Biochemist: The target is a SUKH-4 immunity protein from Actinomycetes, and the site poses a mixed problem. Its strands carry a crowd of acidic side chains, but greasy and aromatic patches sit among them. A binder has to answer the negative charge and still cover the oily spots. Here are the two chains.
Target sequence: MGYDIEFMEKKPGQSWEEAMDAWEARAEGPDVHTRPPNWDLVVTRLRELLGDISVEENPPEWEIYHSPAKILVSCISGEWSLSVPYWFEGDAARSVTERILAICEIIESATGLRAHDPQLGEAVLSEEWTTEQAASMFDLVAGALRKRARQTRSTSVIASLFRNRLRGARRL
Starting binder, a 77-residue minibinder: MSKKEELAKKLKELLEKLEEAIDETEDEELSEEFYEMYDDAEELLEIAQQTNSKRNYIRIRLDFMFLRRPVKRYLRQ

Here is the predicted structure of the unmutated complex.
């Protein structure tokens, strides 16, 4: 689960609701293994913005990963996306959301697609979207997930038992 | 094979790789991370088999790619 940005075609005069409906309706074909035509441009621009990035091409999945902010930019069968896990709060979340905005500017410029934030229900490059609102979403969700993760971590005894079961199965 | 079936196959393969990583690691912190990732991947597999929305399919696939990266690096080639 992460903070996700969707990139979709949006025509002049088309509402966001219409664009999202068209986007939802379009995508049922088999995976496309063709290299994205804008890939090299996006990689170049993101390296300039972020510094060191990890680039992997595993068709139909093309990946750019920025480790410090845990930002994954992907193209999957021609579908561009950005995702960030909810691990950041406070000033770190603000810094991450500023990078999200800059990345969205680059991808929109390179592809002509429009970036949509389904968490806030806003276009990223609109007046209604702010890094403060996005950072507040990180604070809310990351806090909730940390609480759940602490409950899961109390399973260290269970994790040890699970490991013993796997070792037992391997004797077979 | 449909997109959902391919994703489910990838998630099952990831679960197998996570079992391998759990069995190999002796670092307690890393072991706990792999167990958390295993639980996450199991949840993703369950959801992937039930989802009918493009947004949810893409979210699941992105979460799969996030989980796959550290497992591949740990098991490496």
């Amino acid at each position: 689960m992460g903070y996700d940005i969707e990139f979709m075609e949006k025509k002049p005069g088309q509402s966001w609701e219409e664009a999202m409906d068209a986007w939802e309706a379009r995508a049922e074909g088999p995976d496309v293994h063709t290299r994205p035509p804008n890939w090299d441009l996006v990689v170049t621009r993101l390296r300039e913005l972020l510094g060191d990035i990890s680039v992997e091409e595993n068709p139909p999945e093309w990946e750019i990963y920025h480790s410090p902010a845990k930002i994954l930019v992907s193209c999957i069968s021609g579908e561009w996306s950005l995702s960030v896990p909810y691990w950041f709060e406070g000033d770190a979340a603000r810094s991450v959301t500023e990078r999200i905005l800059a990345i969205c500017e680059i991808i929109e410029s390179a592809t002509g697609l429009r970036a949509h934030d389904p968490q806030l229900g806003e276009a990223v490059l609109s007046e209604e979207w702010t890094t403060e609102q996005a950072a507040s979403m990180f604070d809310l969700v990351a806090g909730a997930l940390r609480k759940r993760a602490r409950q899961t971590r109390s399973t260290s005894v269970i994790a040890s038992l699970f490991r013993n079961r796997l070792r037992g199965a391997r004797r077979l | 094979m449909s997109k959902k079936e391919e994703l489910a196959k990838k998630l099952k393969e990831l679960l197998e790789k996570l079992e391998e990583a759990i069995d190999e690691t002796e670092d307690e912190e890393l072991s706990e991370e792999f167990y958390e990732m295993y639980d996450d991947a199991e949840e993703l597999l369950e959801i992937a088999q039930q989802t009918n929305s493009k947004r949810n399919y893409i979210r699941i696939r992105l979460d799969f790619m996030f989980l796959r990266r550290p497992v591949k690096r740990y098991l490496r080639q």

Structural biologist: One caution first: the structures and the shifts in binding all come from a prediction model, and nothing here has been measured at the bench. In the starting model, the binder's third helix does most of the work. Its arginines and lysines face target acids such as Glu56, Glu61 and Glu63, while Met65 and Phe66 cover Leu72 and its neighbors. Helices 1 and 2 add contacts around the edge.

Biochemist: The starting design is the first baseline, then. How would binding to the target shift if the binder took on D63E + R68Y, both in helix 3?

Structural biologist: It would probably weaken, and by a lot. In the baseline, binder Asp63 hydrogen-bonds to the backbone of target Met1, and binder Arg68 forms salt bridges with target Glu61 and Glu63. For the mutant, the model finds no placement it trusts. Tyrosine has no positive charge to offer those two glutamates, which may contribute, but the mutations came together and can't be separated. The baseline stands.

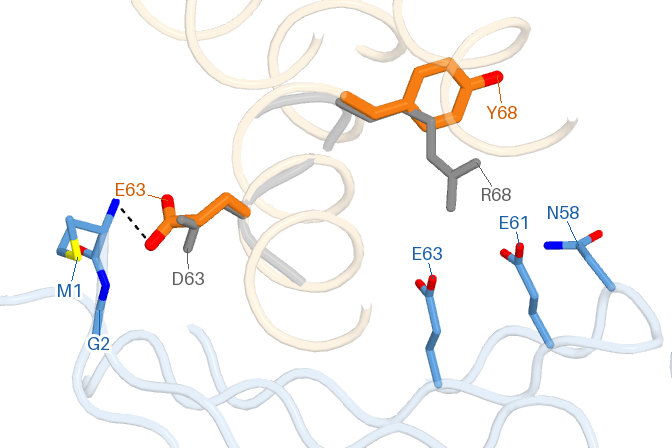
D63E + R68Y, with the old side chains in gray, the new ones in orange and target residues including Met1, Glu61 and Glu63 in blue. In every panel, a dashed line is a polar contact in that particular model; the text goes by what most predictions agree on, which may be fewer bonds.

Biochemist: Does R73E, near the end of helix 3, weaken the interaction between the binder and the target?

Structural biologist: No, the predicted interaction is essentially unaffected. Neither the arginine nor the glutamate holds a steady contact with the target, which probably explains why even a reversal of charge matters so little. A few contacts from binder Glu19, Asp23 and Ser31 to the target's Leu166, Arg170 and Arg163 do drop out of the model. The baseline is unchanged.

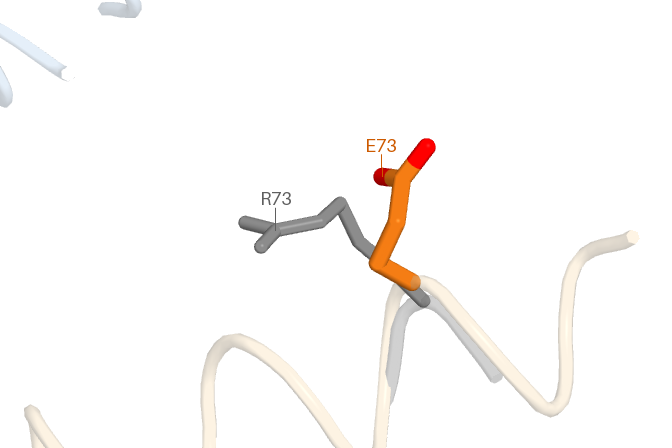
R73E, where no target residue is close enough to be drawn.

Biochemist: If R59V + R68H were made, would binding to the target suffer?

Structural biologist: Yes, binding would suffer badly, by the prediction. Binder Arg59 pairs with target Asp4, and Arg68 again bridges Glu61 and Glu63. The mutant has no reliable modelled pose, so its new contacts can't be read. Valine is uncharged and histidine is at most partly charged, so a loss of positive charge against acids is a reasonable suspect. The pair doesn't show which position costs more, and the starting design remains the baseline.

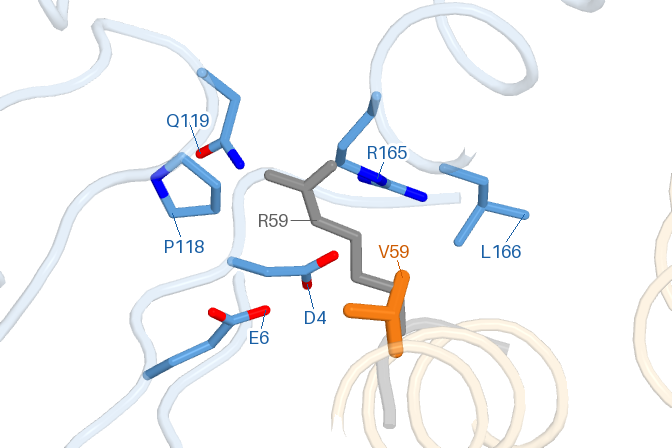
R59V, with target residues including Asp4, Glu6 and Pro118.

Biochemist: Would R69H be a step backward for this binder?

Structural biologist: Yes, predicted binding worsens sharply. This one is a single mutation, so the effect belongs to position 69. Binder Arg69 hydrogen-bonds to target Ser54, forms salt bridges with Glu56 and Glu63, and packs against Tyr65. With histidine, the model no longer commits to a pose. Histidine is smaller and carries less positive charge, so it probably can't replace that set of contacts. The baseline stays put.

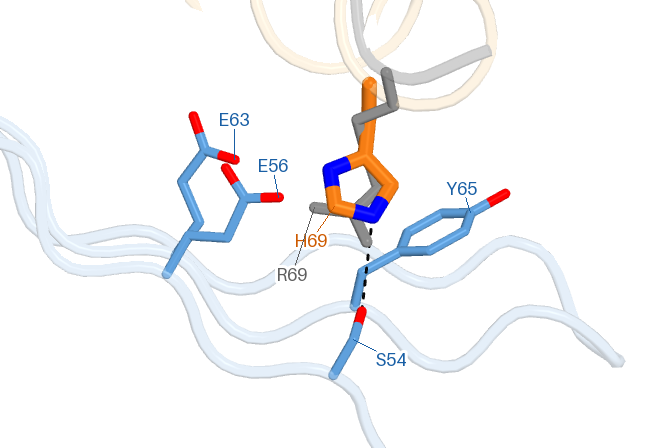
R69H, with target residues Ser54, Glu56, Glu63 and Tyr65.

Biochemist: If the binder carried R61V, would its binding to the target get stronger?

Structural biologist: Yes, it would get stronger, according to the model. Binder Arg61 has salt bridges with target Asp31 and Glu61 and lies against Ile76. Valine gives up both salt bridges and keeps only the Ile76 contact. Binder Glu6 also no longer sits close to Asp31, a pairing of like charges. The contacts don't really explain why the trade pays. R61V is carried forward in the new baseline.

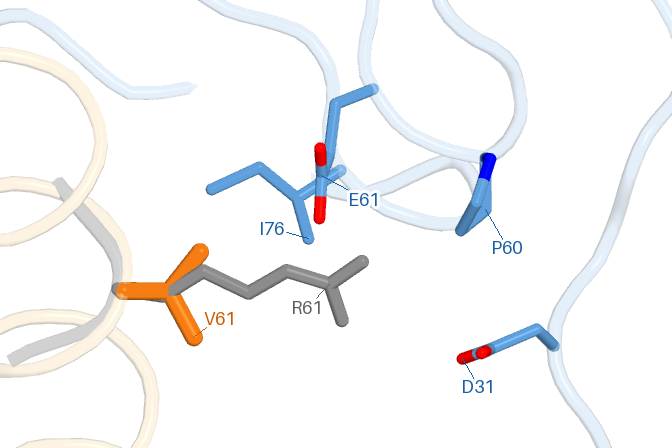
R61V, with target residues Asp31, Pro60, Glu61 and Ile76.

Biochemist: On that baseline, would the binder bind better or worse after Y35V + L62A, one in helix 2 and one in helix 3?

Structural biologist: Worse, apparently, by a clear but not drastic predicted margin. Binder Tyr35 packs on target Phe162 and Arg163 and hydrogen-bonds to the backbone of Arg163. Valine touches Ala159 and Phe162 but loses that hydrogen bond. Binder Leu62 covers Ile76, Ser81 and Ser83, and alanine leaves only faint contact there. Both replacements are smaller and probably cover less surface, though their shares can't be split. The baseline keeps Tyr35 and Leu62.

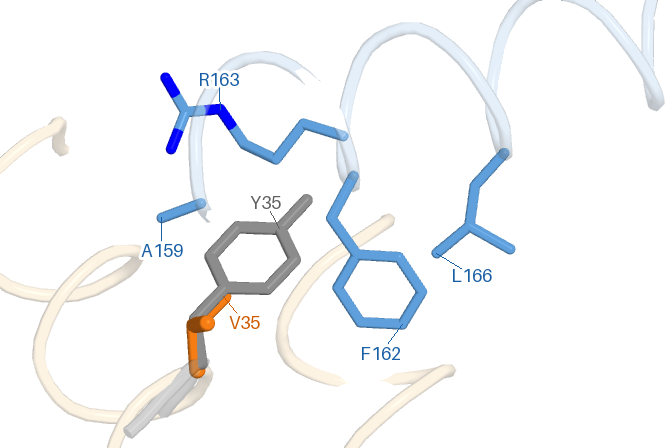
Y35V, with target residues Ala159, Phe162, Arg163 and Leu166.

Biochemist: How would binding to the target shift with D23K + R69L?

Structural biologist: It would likely weaken, and severely. Binder Asp23, in helix 1, pairs with target Arg170, so lysine puts like charges near each other. Leucine at 69 could still be greasy beside Tyr65, but it can't form a salt bridge with Glu56 or Glu63. The model offers no dependable pose for the double mutant, and the blame can't be divided from this result alone. Neither mutation enters the baseline.

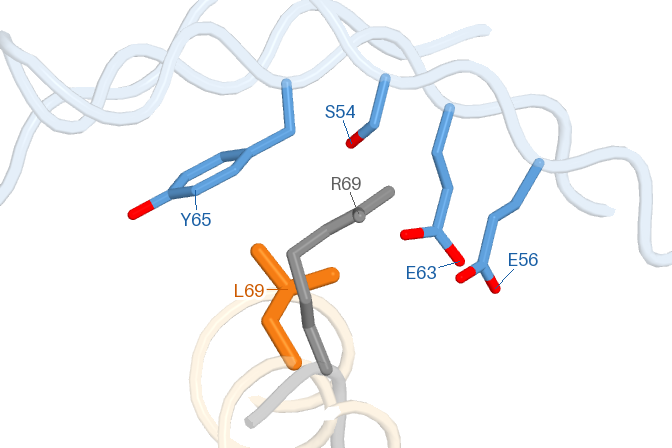
R69L laid onto the earlier design's pose, with target residues Ser54, Glu56, Glu63 and Tyr65.

Biochemist: Now R69H again, this time with Val61 in the background. Does it weaken the interaction between the binder and the target?

Structural biologist: Yes, it weakens the predicted interaction, again by a large margin. Arg69 makes the same contacts in this baseline, to target Ser54, Glu56, Glu63 and Tyr65, and histidine again leaves the model without a confident pose. The likely reason is also the same: too little positive charge among the acids. The change at 61 doesn't alter that, and the baseline holds.

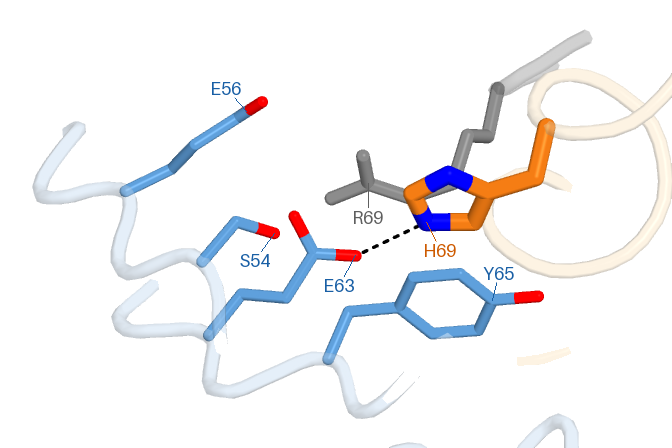
R69H on the later baseline, with target residues Ser54, Glu56, Glu63 and Tyr65.

Biochemist: If E24D + M65L were made, would binding to the target suffer?

Structural biologist: No, binding would actually improve, in the model's view. Binder residue 24, in helix 1, has no steady contact with the target as either glutamate or aspartate. Binder Met65, in helix 3, packs on target Glu61, Glu63, Leu72 and Ile76, and leucine touches the same four. With the contacts unchanged, they don't account for the gain, nor do they say which mutation brings it. Both go into the new baseline.

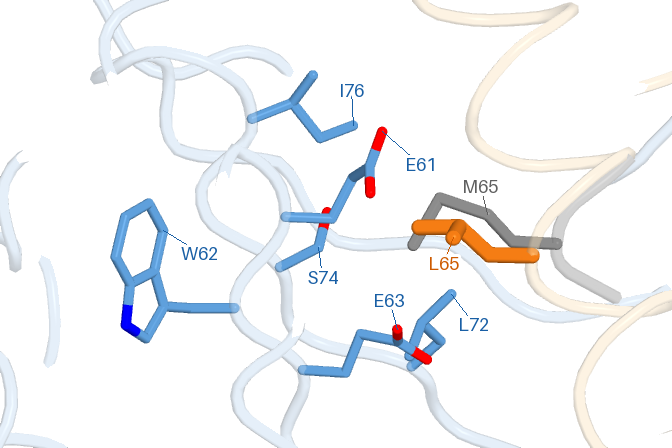
M65L, with target residues including Glu61, Glu63, Leu72 and Ile76.

Biochemist: Would K10Q + R68K be a step backward for this binder?

Structural biologist: Yes, predicted binding worsens markedly. Binder Lys10, in helix 1, forms a salt bridge with target Glu61, and Arg68 pairs with both Glu61 and Glu63. Glutamine removes one positive charge, whereas lysine at 68 retains one. The mutant's pose isn't trustworthy, so what Lys68 does is unknown. Losing charge at position 10 may matter, but the pair leaves that open. The baseline is kept.

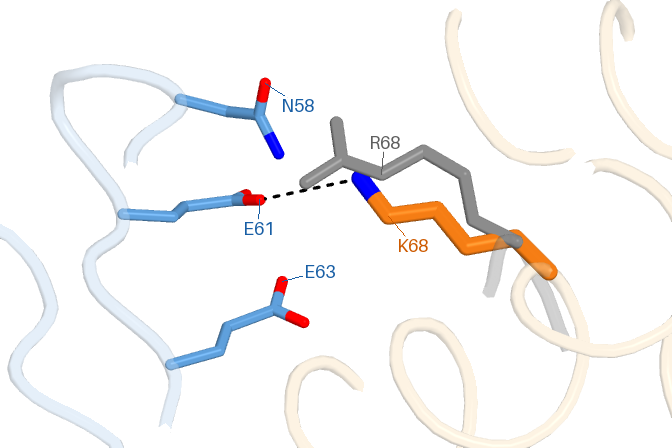
R68K, with target residues Asn58, Glu61 and Glu63.

Biochemist: If the binder carried R69I, would its binding to the target get stronger?

Structural biologist: No, it would weaken instead, and the predicted drop is large. Here the model does show new contacts. Isoleucine still packs on target Tyr65, but the hydrogen bond to Ser54 and the salt bridge with Glu56 are gone. The binder also shifts on the target, and its Phe66 now reaches Tyr65. Greasy contact alone probably can't pay for the lost polar ones. Arg69 stays in the baseline.

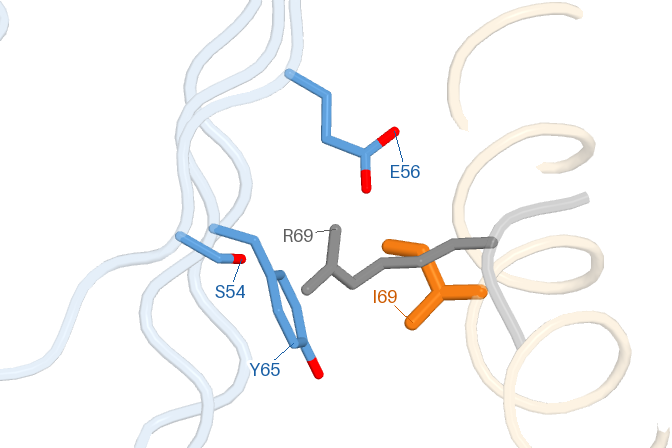
R69I, with target residues Ser54, Glu56 and Tyr65.

Biochemist: Would the binder bind better or worse after D23T + E32D, in helices 1 and 2?

Structural biologist: Neither; it should be similar, going by the prediction. In this baseline, neither residue has a steady target contact. Thr23 only grazes target Arg170, while Asp32 gains a salt bridge with Arg163. That new pairing brings no visible benefit, perhaps because it lies away from the main contacts of helix 3. The baseline doesn't change.

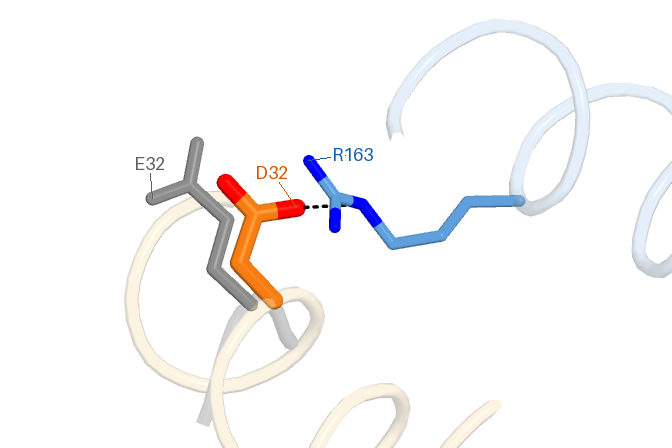
E32D, with target residue Arg163.

Biochemist: How would binding to the target shift with R55L, in helix 3?

Structural biologist: It would likely weaken, with a large predicted loss. Binder Arg55 packs on target Glu6 and Trp23 and forms a salt bridge with Glu6. No confident pose emerges for the leucine mutant. Leucine is greasy enough for a tryptophan but has no charge for the glutamate, which is the probable cost. Since this is a single mutation, the loss belongs to position 55. Arg55 remains in the baseline.

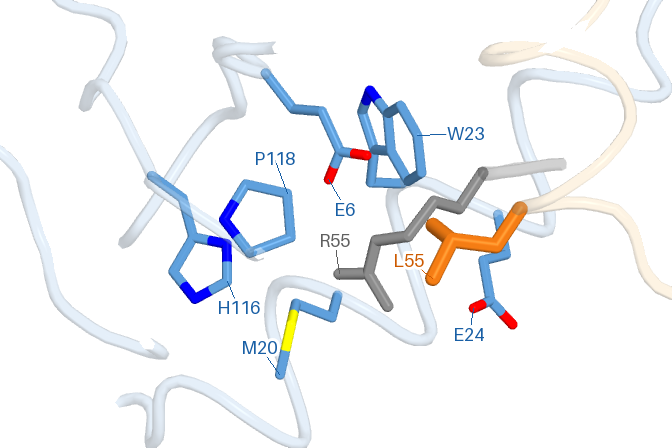
R55L, with target residues including Glu6, Trp23, His116 and Pro118.

Biochemist: Does S31G + I58R weaken the interaction between the binder and the target?

Structural biologist: Yes, it weakens the predicted interaction greatly. Binder Ser31, in helix 2, has no steady contact, and glycine adds only a faint one with target Arg163. Binder Ile58, in helix 3, packs on Trp23 and Glu79. Arginine keeps both contacts and adds a salt bridge with Glu79, yet the binder shifts and its Lys54 stops packing on Glu79. A bigger, charged side chain may simply not suit this spot, though the mutations weren't tested apart. The baseline is retained.

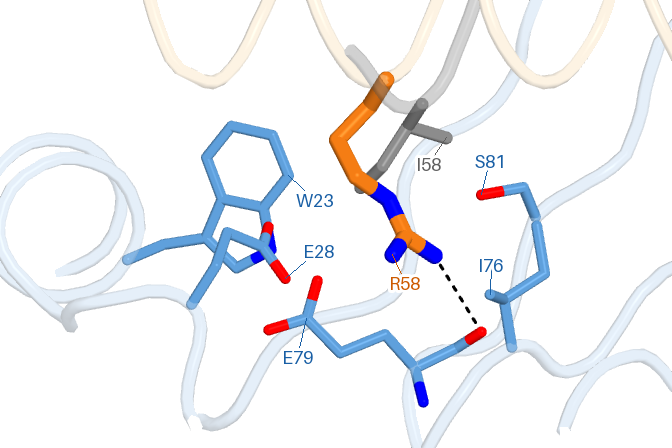
I58R, with target residues including Trp23, Ile76 and Glu79.

Biochemist: If K3R + I22F were made, both in helix 1, would binding to the target suffer?

Structural biologist: Yes, binding would suffer, though the predicted loss is moderate. Binder Lys3 hydrogen-bonds to the backbone of target Ala27 and Gly29 and packs on Pro30 and Asp31. Arginine has the same charge but keeps only the Asp31 contact. Phe22 gains Phe162, Arg163 and Leu166, so added aromatic contact doesn't rescue the pair. The lost hydrogen bonds may be the reason, but that remains a guess. The baseline stays as it is.

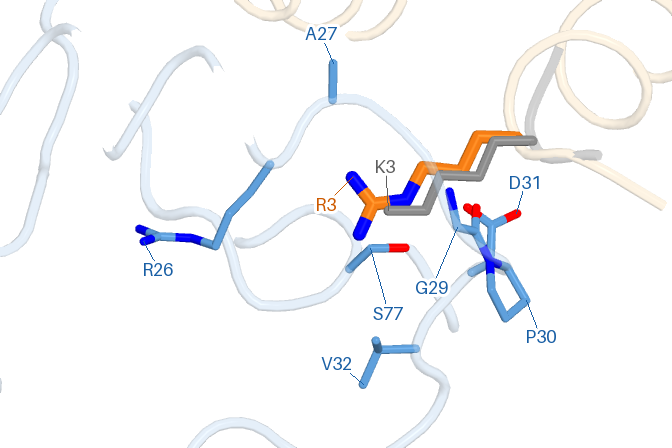
K3R, with target residues including Ala27, Gly29, Pro30 and Asp31.

Biochemist: Would R69G be a step backward for this binder?

Structural biologist: Yes, predicted binding worsens heavily. Glycine has no side chain to reach target Ser54, Glu56 or Tyr65, all of which Arg69 contacts in the baseline. The model has no firm pose for the mutant, and the missing side chain is the likely cause. The baseline keeps its arginine.

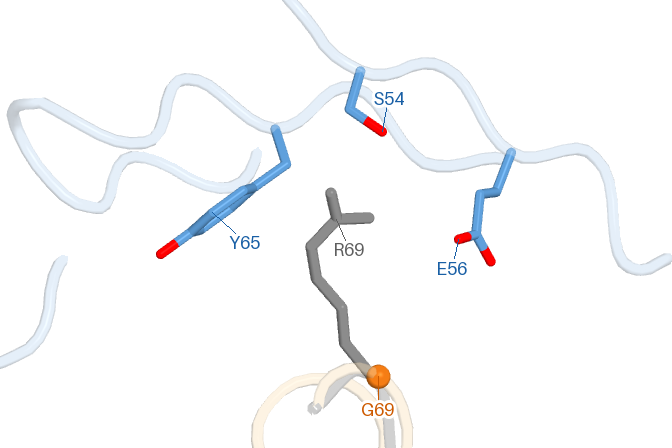
R69G laid onto the earlier design's pose, with target residues Ser54, Glu56 and Tyr65.

Biochemist: If the binder carried V61R + L62I, would its binding to the target get stronger?

Structural biologist: Yes, it would get stronger, by the model's estimate. Arg61 regains its salt bridges with target Asp31 and Glu61 and still packs on Ile76. Ile62 packs on Ser81 but loses the contacts Leu62 had with Ile76 and Ser83. Binder Glu6 is again close to Asp31. The contacts don't explain why arginine returns with a gain after valine also brought one, and the pair can't be credited separately. Both mutations join the baseline.

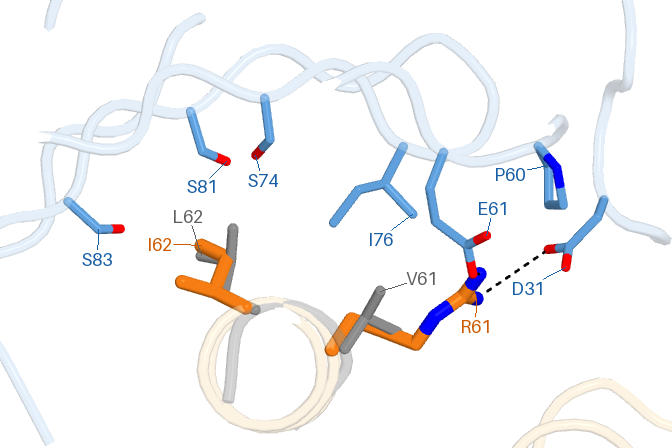
V61R + L62I, with target residues including Asp31, Glu61, Ile76, Ser81 and Ser83.

Biochemist: Which design ends up best?

Structural biologist: This last one. It differs from the start by E24D, L62I and M65L, since position 61 is arginine again, and its predicted binding is far better than the starting design's.
Final binder: MSKKEELAKKLKELLEKLEEAIDDTEDEELSEEFYEMYDDAEELLEIAQQTNSKRNYIRIRIDFLFLRRPVKRYLRQ

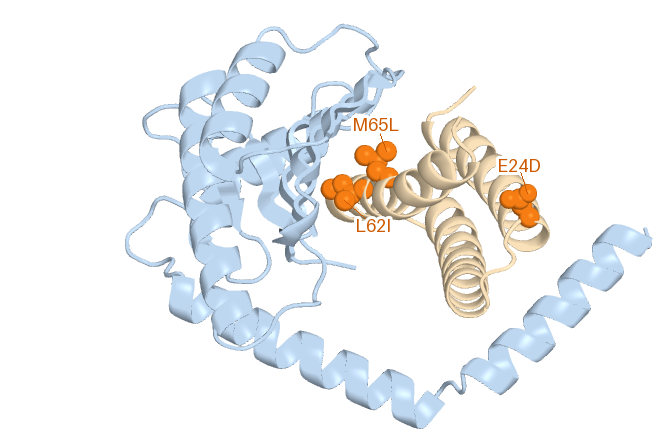
The whole final complex, with the target in pale blue, the binder in pale orange and the side chains that differ from the start as orange spheres.

Biochemist: So what does this target want from a binder?

Structural biologist: The predictions favor a third helix that is positive where the target is acidic and greasy where it isn't. Arginine at 69 is the clearest case: histidine, isoleucine and glycine each fail there alone. Arginine at 55, beside target Glu6 and Trp23, has similar support from one single mutation. Arginines at 59 and 68 and lysine at 10 also look valuable, but they were only changed in pairs.

Between those charges, the model favors medium-sized greasy side chains: isoleucine at 58, leucine at 65 and isoleucine at 62, all with the same doubt about paired mutations. Position 61 accepts valine or arginine. At the edges, Lys3 and Tyr35 seem worth keeping, while position 73 tolerates even a reversed charge.

What to avoid is trading an arginine that faces the acids for something neutral or small, or assuming that one more contact means tighter binding. Lys54, Phe66 and Lys72 make plausible contacts in the final model, but no mutation tests them.